# Nanobody variants against a bacterial BrnT family toxin

Target, a BrnT family toxin: MNFTWNQAKRLANLKKHGLDLADASRVFAGHTLTHPDTRFPYDEALFSTVGLLRVEVEVIAHTETEDAIQVISMRKAERHEREY

Starting nanobody, numbered sequentially and not by an antibody scheme: QVQLQESGGGLVQAGGSLRLSCTTSGFTLALRIKSWFRQAPGEEREFVGAIRKFTGDTDYADSVKGRFTISRDNAKNTFYLQMNSLKTEDTAVYYCAATSINFPGPITPSDMQYWGQGTQVTVSS

Predicted structure:
């Protein structure tokens, strides 16, 4: 699986959330749940994945093909999202 | 939102071969583990084998290792169970199953989110 990101979005995500999109592959390597992003139900290419980075639960917005994941954003999960 | 359909079951002589297909539809790109299970009459469903999306790794039950092979054709949204050197004890209903949950370790029926309807495989002596 190939992980990619836009460099400008990577830098923006570091500034806004303190999280590096380059670390997303570590989240995908563990226990995860992936679903379509329900905020945009007509965009079948947009996904949301819940998983762990170290000890924190993260939510990753991404696109996906059979052999590639493009990471768009990564943020800490909110309380209701951690119940997953 | 994910549908699975098995095909390719039937009657085969011991020592023979059969290939099962599982066609997936709907929201298939999020599937992380694709697997085969089987159930003989009066028995629980048992794990046969699986393929993992991210690594391409395959895993098999000890009873079928060396005889069964899982493969996939992503262009057709289909994965396969190639069954060789079939034995009468392989007689069962075979199910394909899948989940969008990634996890390490052993795979059980309760780990699967989506199931096919099953296809009968009968191995005669």

All structures and binding effects described here were computed, and only experiments could confirm them.

## The CDR1 and CDR3 contacts

The first design had glycine in place of Leu29 and tyrosine in place of Lys34. Once these mutations were made, the predicted interaction with the target was undermined. Binder Leu29 had rested against target Phe47, Thr65 and Glu66, whereas Lys34 had no consistent partner. The variant could not be placed reliably on the target. Glycine may have given up useful packing, but the tyrosine could also have contributed. The starting design remained the parent, the best design so far and the basis for the next.

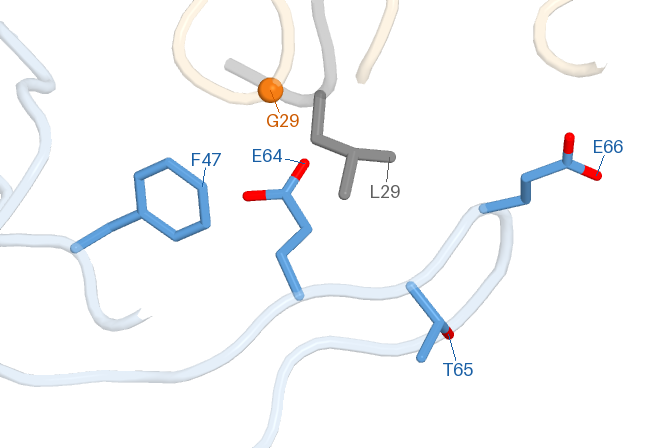
Glycine in place of Leu29, with the old side chain in gray, the new residue in orange and target Phe47, Thr65 and Glu66 in blue. Throughout, dashed lines are the polar contacts of just the one model drawn; some don't hold up in repeat predictions, and the text doesn't count them.

Leucine in place of Asn102, together with tyrosine in place of Phe103, rendered the nanobody a less potent binder in the prediction. Asn102 had hydrogen-bonded to the target backbone at Phe28 and Gly30 and paired its main chain with target Thr32, while Phe103 lay against target His31. No dependable binding geometry emerged. A leucine side chain cannot form hydrogen bonds, which offered one possible explanation.

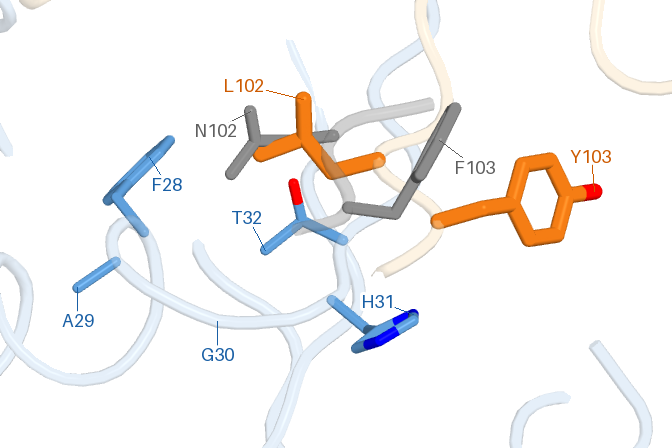
Leucine in place of Asn102 and tyrosine in place of Phe103, overlaid on the parent's pose beside target Phe28 through Thr32.

The next design had arginine in place of Phe27 and tyrosine in place of Leu29, and the predicted call was reduced binding. In the parent, Phe27 covered target Pro36, and Leu29 sat against target Phe47, Thr65 and Glu66. Added charge and bulk may have suited this packing poorly, although the modelled complex was too uncertain to show how.

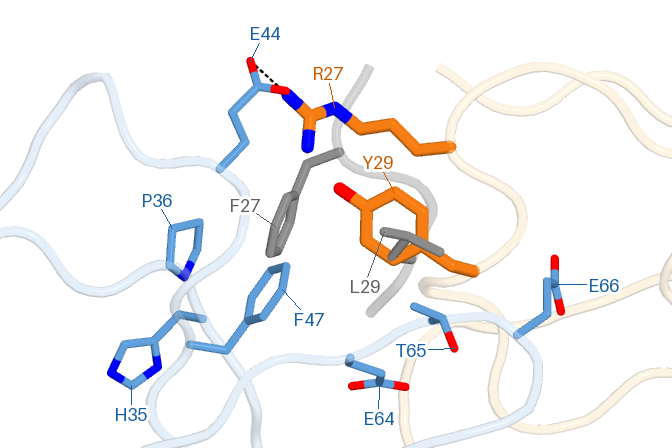
Arginine in place of Phe27 and tyrosine in place of Leu29, near target Pro36, Phe47, Thr65 and Glu66.

For leucine in place of Arg32 with tyrosine in place of Asn102, predicted affinity was classed as compromised. Binder Arg32 had formed a salt bridge with target Glu64, and had both packed against and hydrogen-bonded to target Thr34. Leucine could supply neither polar interaction, and the amide of Asn102 was removed at the same time. The variant's position on the target was unresolved, and the loss could not be assigned to either mutation.

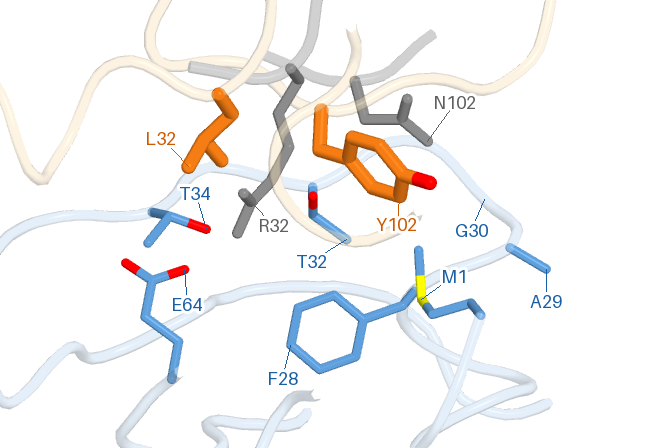
Leucine in place of Arg32 and tyrosine in place of Asn102, near target Phe28, Gly30, Thr34 and Glu64.

The double mutation of lysine in place of Asn102 and isoleucine in place of Phe103 lowered the computed affinity. Again there was no trustworthy pose. Lysine may have been too long to reproduce asparagine's bonds to the target backbone, and isoleucine lacked the flat ring that had met target His31. None of the mutations so far was carried forward.

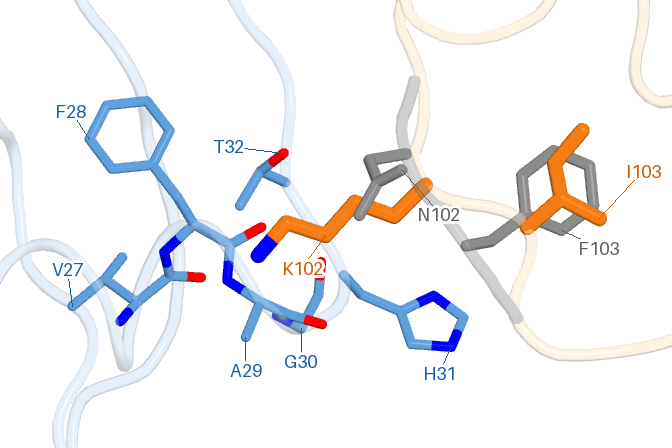
Lysine in place of Asn102 and isoleucine in place of Phe103, overlaid on the parent's pose beside target Val27 through Thr32.

## CDR2 near the target's N-terminus

Once leucine was put in place of Phe54, the predicted interaction was greatly strengthened. The phenylalanine had contacted a hydrophobic group of target residues, Met1, Phe28 and Ile69. Leucine kept Met1 and Phe28 but no longer reached Ile69, so the contacts alone did not explain the gain. A smaller, more flexible side chain may have let the loop settle more comfortably. This design became the parent.

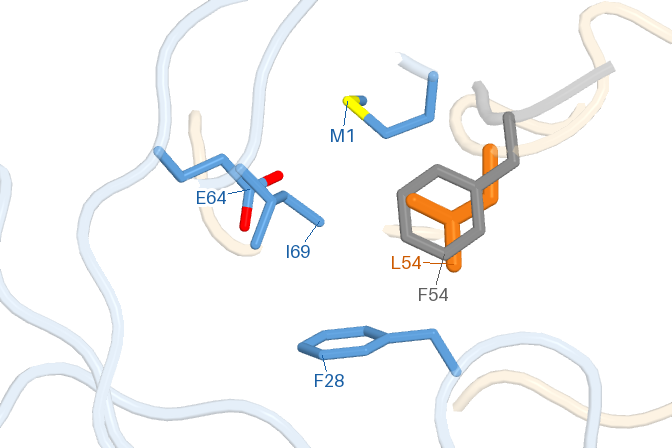
Leucine in place of Phe54, among target Met1, Phe28, Glu64 and Ile69.

## CDR3 along the target strand

Leucine in place of Ser100 rendered the nanobody more potent in modelled binding. Serine had hydrogen-bonded to the backbone of target Thr34 through both its main chain and its side chain, whereas leucine only grazed target Thr32, Leu33 and Thr34. These lighter contacts did not account for the improvement, which may have involved the shape of the loop. Leu100 was carried forward with Leu54.

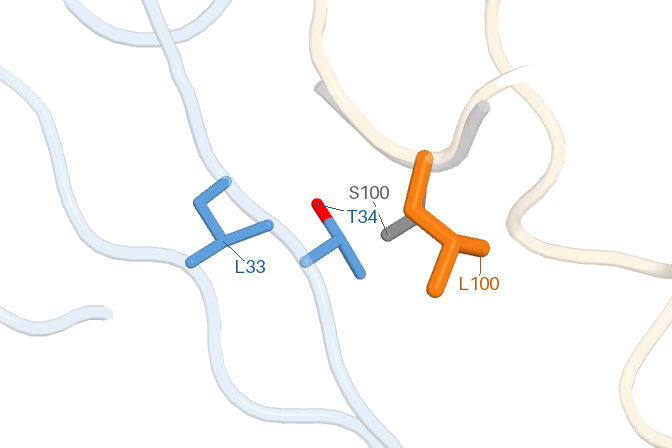
Leucine in place of Ser100, beside target Leu33 and Thr34.

Threonine in place of Ile101 was then examined with arginine in place of Asn102, and the prediction was reduced binding. Threonine, like isoleucine, only brushed target Thr32 and Leu33. Arginine kept the main-chain pairing with target Thr32 and the bond to Gly30, but exchanged the bond to Phe28 for one to Ala29, against which it also packed. Binder Leu100 gained a main-chain bond to target Thr34. The altered bonding at position 102 may have been costly, though a role for threonine could not be excluded.

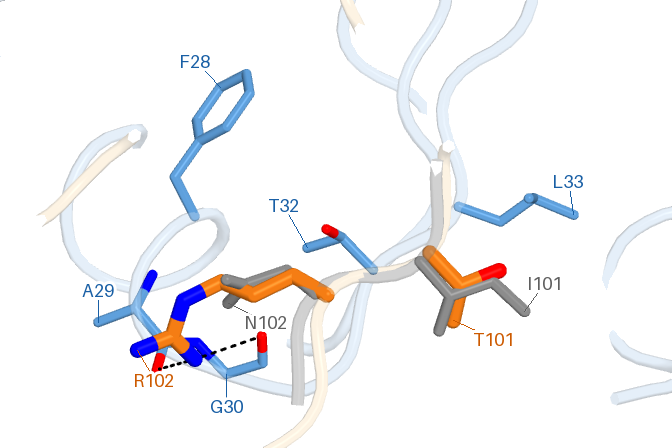
Threonine in place of Ile101 and arginine in place of Asn102, near target Phe28, Ala29, Gly30, Thr32 and Leu33.

With leucine in place of Ile101, the predicted affinity class was essentially unaltered. Leucine settled against target Leu33, where isoleucine had made only glancing contact with that residue and Thr32. Closer packing by this isomer apparently added little by itself, and the parent was retained.

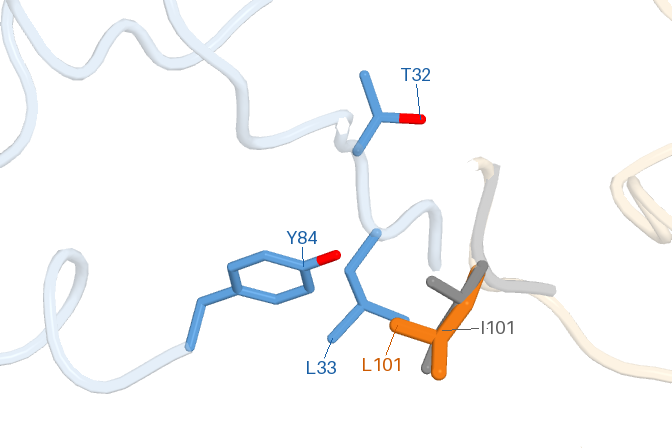
Leucine in place of Ile101, near target Thr32, Leu33 and Tyr84.

The mutation placing phenylalanine in place of Asn102 compromised predicted affinity. The ring lay against target Gly30 and the main-chain pairing with Thr32 survived, but the side-chain bonds to target Phe28 and Gly30 disappeared. Elsewhere, binder Leu100 gained a main-chain bond to target Thr34, while binder Leu54 lost one that it made to target Met1 in this parent. Nonpolar packing appeared to be a poor substitute for satisfying the target's backbone groups.

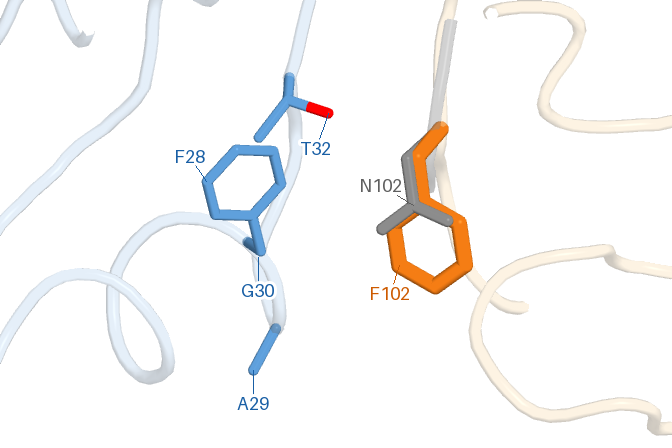
Phenylalanine in place of Asn102, beside target Phe28, Ala29, Gly30 and Thr32.

Once threonine stood in place of Asn102, the computed interaction was weakened. Threonine kept the main-chain bond to target Thr32 and packed against that residue, but did not bond to target Phe28 or Gly30. Being small and polar was evidently not enough. Asparagine's amide extends farther than threonine's hydroxyl and probably had the reach this site required. Asn102 stayed in the parent.

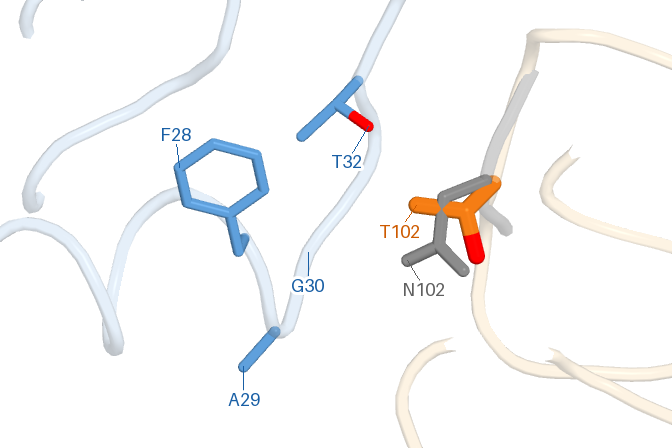
Threonine in place of Asn102, beside target Phe28, Ala29, Gly30 and Thr32.

Leucine in place of Ile101, combined with histidine in place of Gln113, rendered the nanobody a more potent predicted binder. Leu101 again packed against target Leu33, and His113 lightly touched the same residue, whereas glutamine had made no lasting contact. Binder Leu100 gained its main-chain bond to target Thr34, although that bond had also appeared in less favorable designs. Because Leu101 alone had been neutral, the comparison pointed to His113, acting either by itself or with Leu101. Both mutations entered the parent.

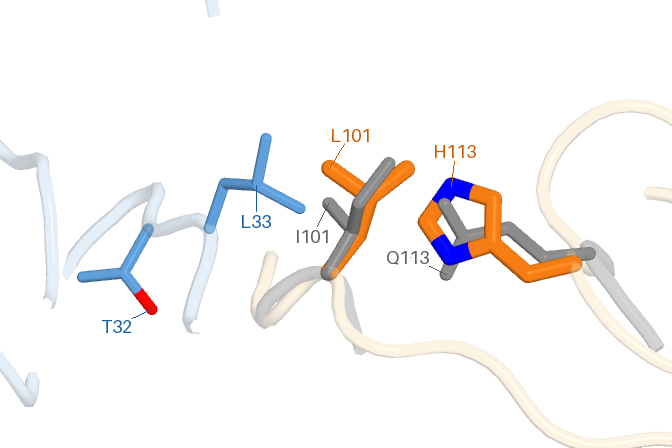
Leucine in place of Ile101 and histidine in place of Gln113, near target Thr32 and Leu33.

## The surface around target Glu64

The next design carried serine in place of Arg32 and methionine in place of Phe103, and the predicted call was sharply reduced binding. Serine was too short to replace arginine between target Thr34 and Glu64 and had no charge, while methionine removed the ring beside target His31. Either change could have mattered, and no credible complex was obtained.

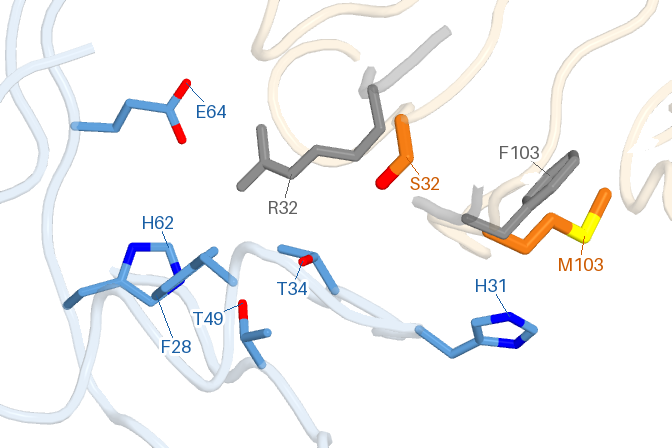
Serine in place of Arg32 and methionine in place of Phe103, near target His31, Thr34 and Glu64.

For asparagine in place of Arg32 with leucine in place of Lys53, expected affinity was classed as severely compromised. Binder Lys53 had packed against target Met1 and Glu66, bonded to the backbone of Thr65 and, like Arg32, formed a salt bridge with Glu64. The variant had no well-defined pose, plausibly because that glutamate had lost its positively charged partners.

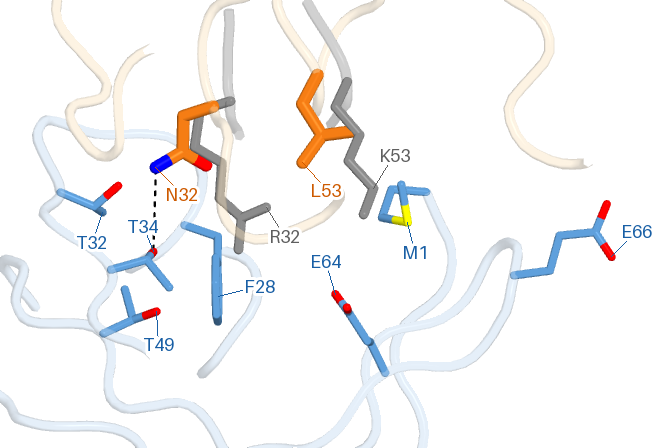
Asparagine in place of Arg32 and leucine in place of Lys53, near target Met1, Thr34, Glu64 and Glu66.

The single mutation of glutamine in place of Arg32 greatly compromised predicted affinity. This design isolated position 32, and it too could not be positioned with confidence. Glutamine can form hydrogen bonds but is shorter than arginine and neutral, which suggested that engaging target Thr34 and Glu64 required arginine's reach, its charge or both. The parent kept Arg32.

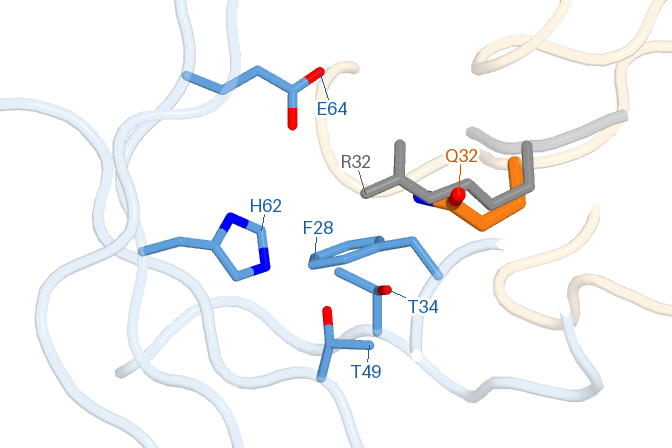
Glutamine in place of Arg32, among target Thr34, Thr49, His62 and Glu64.

Once phenylalanine was restored in place of Leu54, the modelled interaction was undermined. The ring regained target Ile69 and still touched Met1 and Phe28, but the main-chain bond to target Met1 was lost, as was the packing of binder Lys53 on that residue. This agreed with the earlier comparison and suggested that the larger ring hindered the loop's approach to the target's N-terminus. Leu54 was retained.

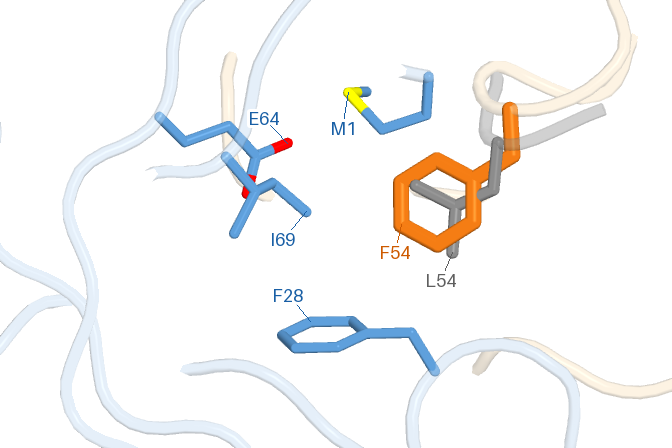
Phenylalanine in place of Leu54, among target Met1, Phe28, Glu64 and Ile69.

## The interface as a whole

The best design had leucine in place of each of Phe54, Ser100 and Ile101, and histidine in place of Gln113. It was predicted to bind far better than the starting nanobody, with moderate confidence in the modelled interface.

Its sequence was: QVQLQESGGGLVQAGGSLRLSCTTSGFTLALRIKSWFRQAPGEEREFVGAIRKLTGDTDYADSVKGRFTISRDNAKNTFYLQMNSLKTEDTAVYYCAATLLNFPGPITPSDMHYWGQGTQVTVSS

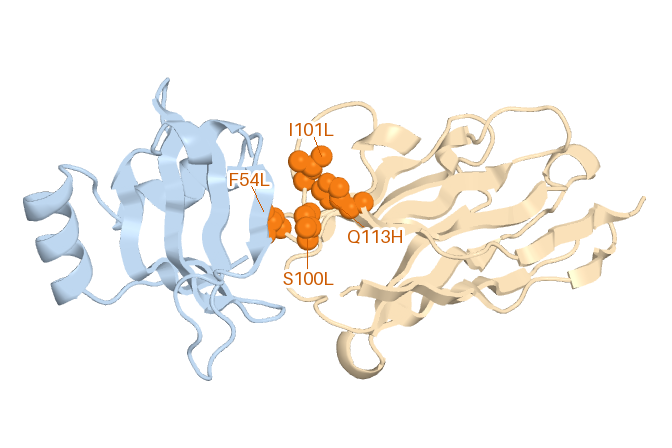
The whole complex, with the target in pale blue, the binder in pale orange and the side chains that differ from the start as orange spheres.

The predictions favored a binder with precisely matched polar anchors. Arginine at position 32 offered a long, positive side chain to target Glu64 and Thr34, supported by Lys53, which was never varied alone. Asparagine at position 102 offered a compact amide to the target backbone at Phe28 and Gly30.

Around these anchors, the predictions favored leucine over phenylalanine at position 54, against target Met1 and Phe28, and leucine over serine at position 100. They also favored Leu101 together with His113 near target Leu33. Binder Phe27, Leu29 and Phe103 supplied packing against target Pro36, Phe47 and His31, respectively, and seemed worth keeping, although they were changed only in double mutants. On this computed evidence, the changes to avoid were an aromatic ring at position 54, replacement of Asn102 and, above all, a shorter, neutral side chain in place of Arg32.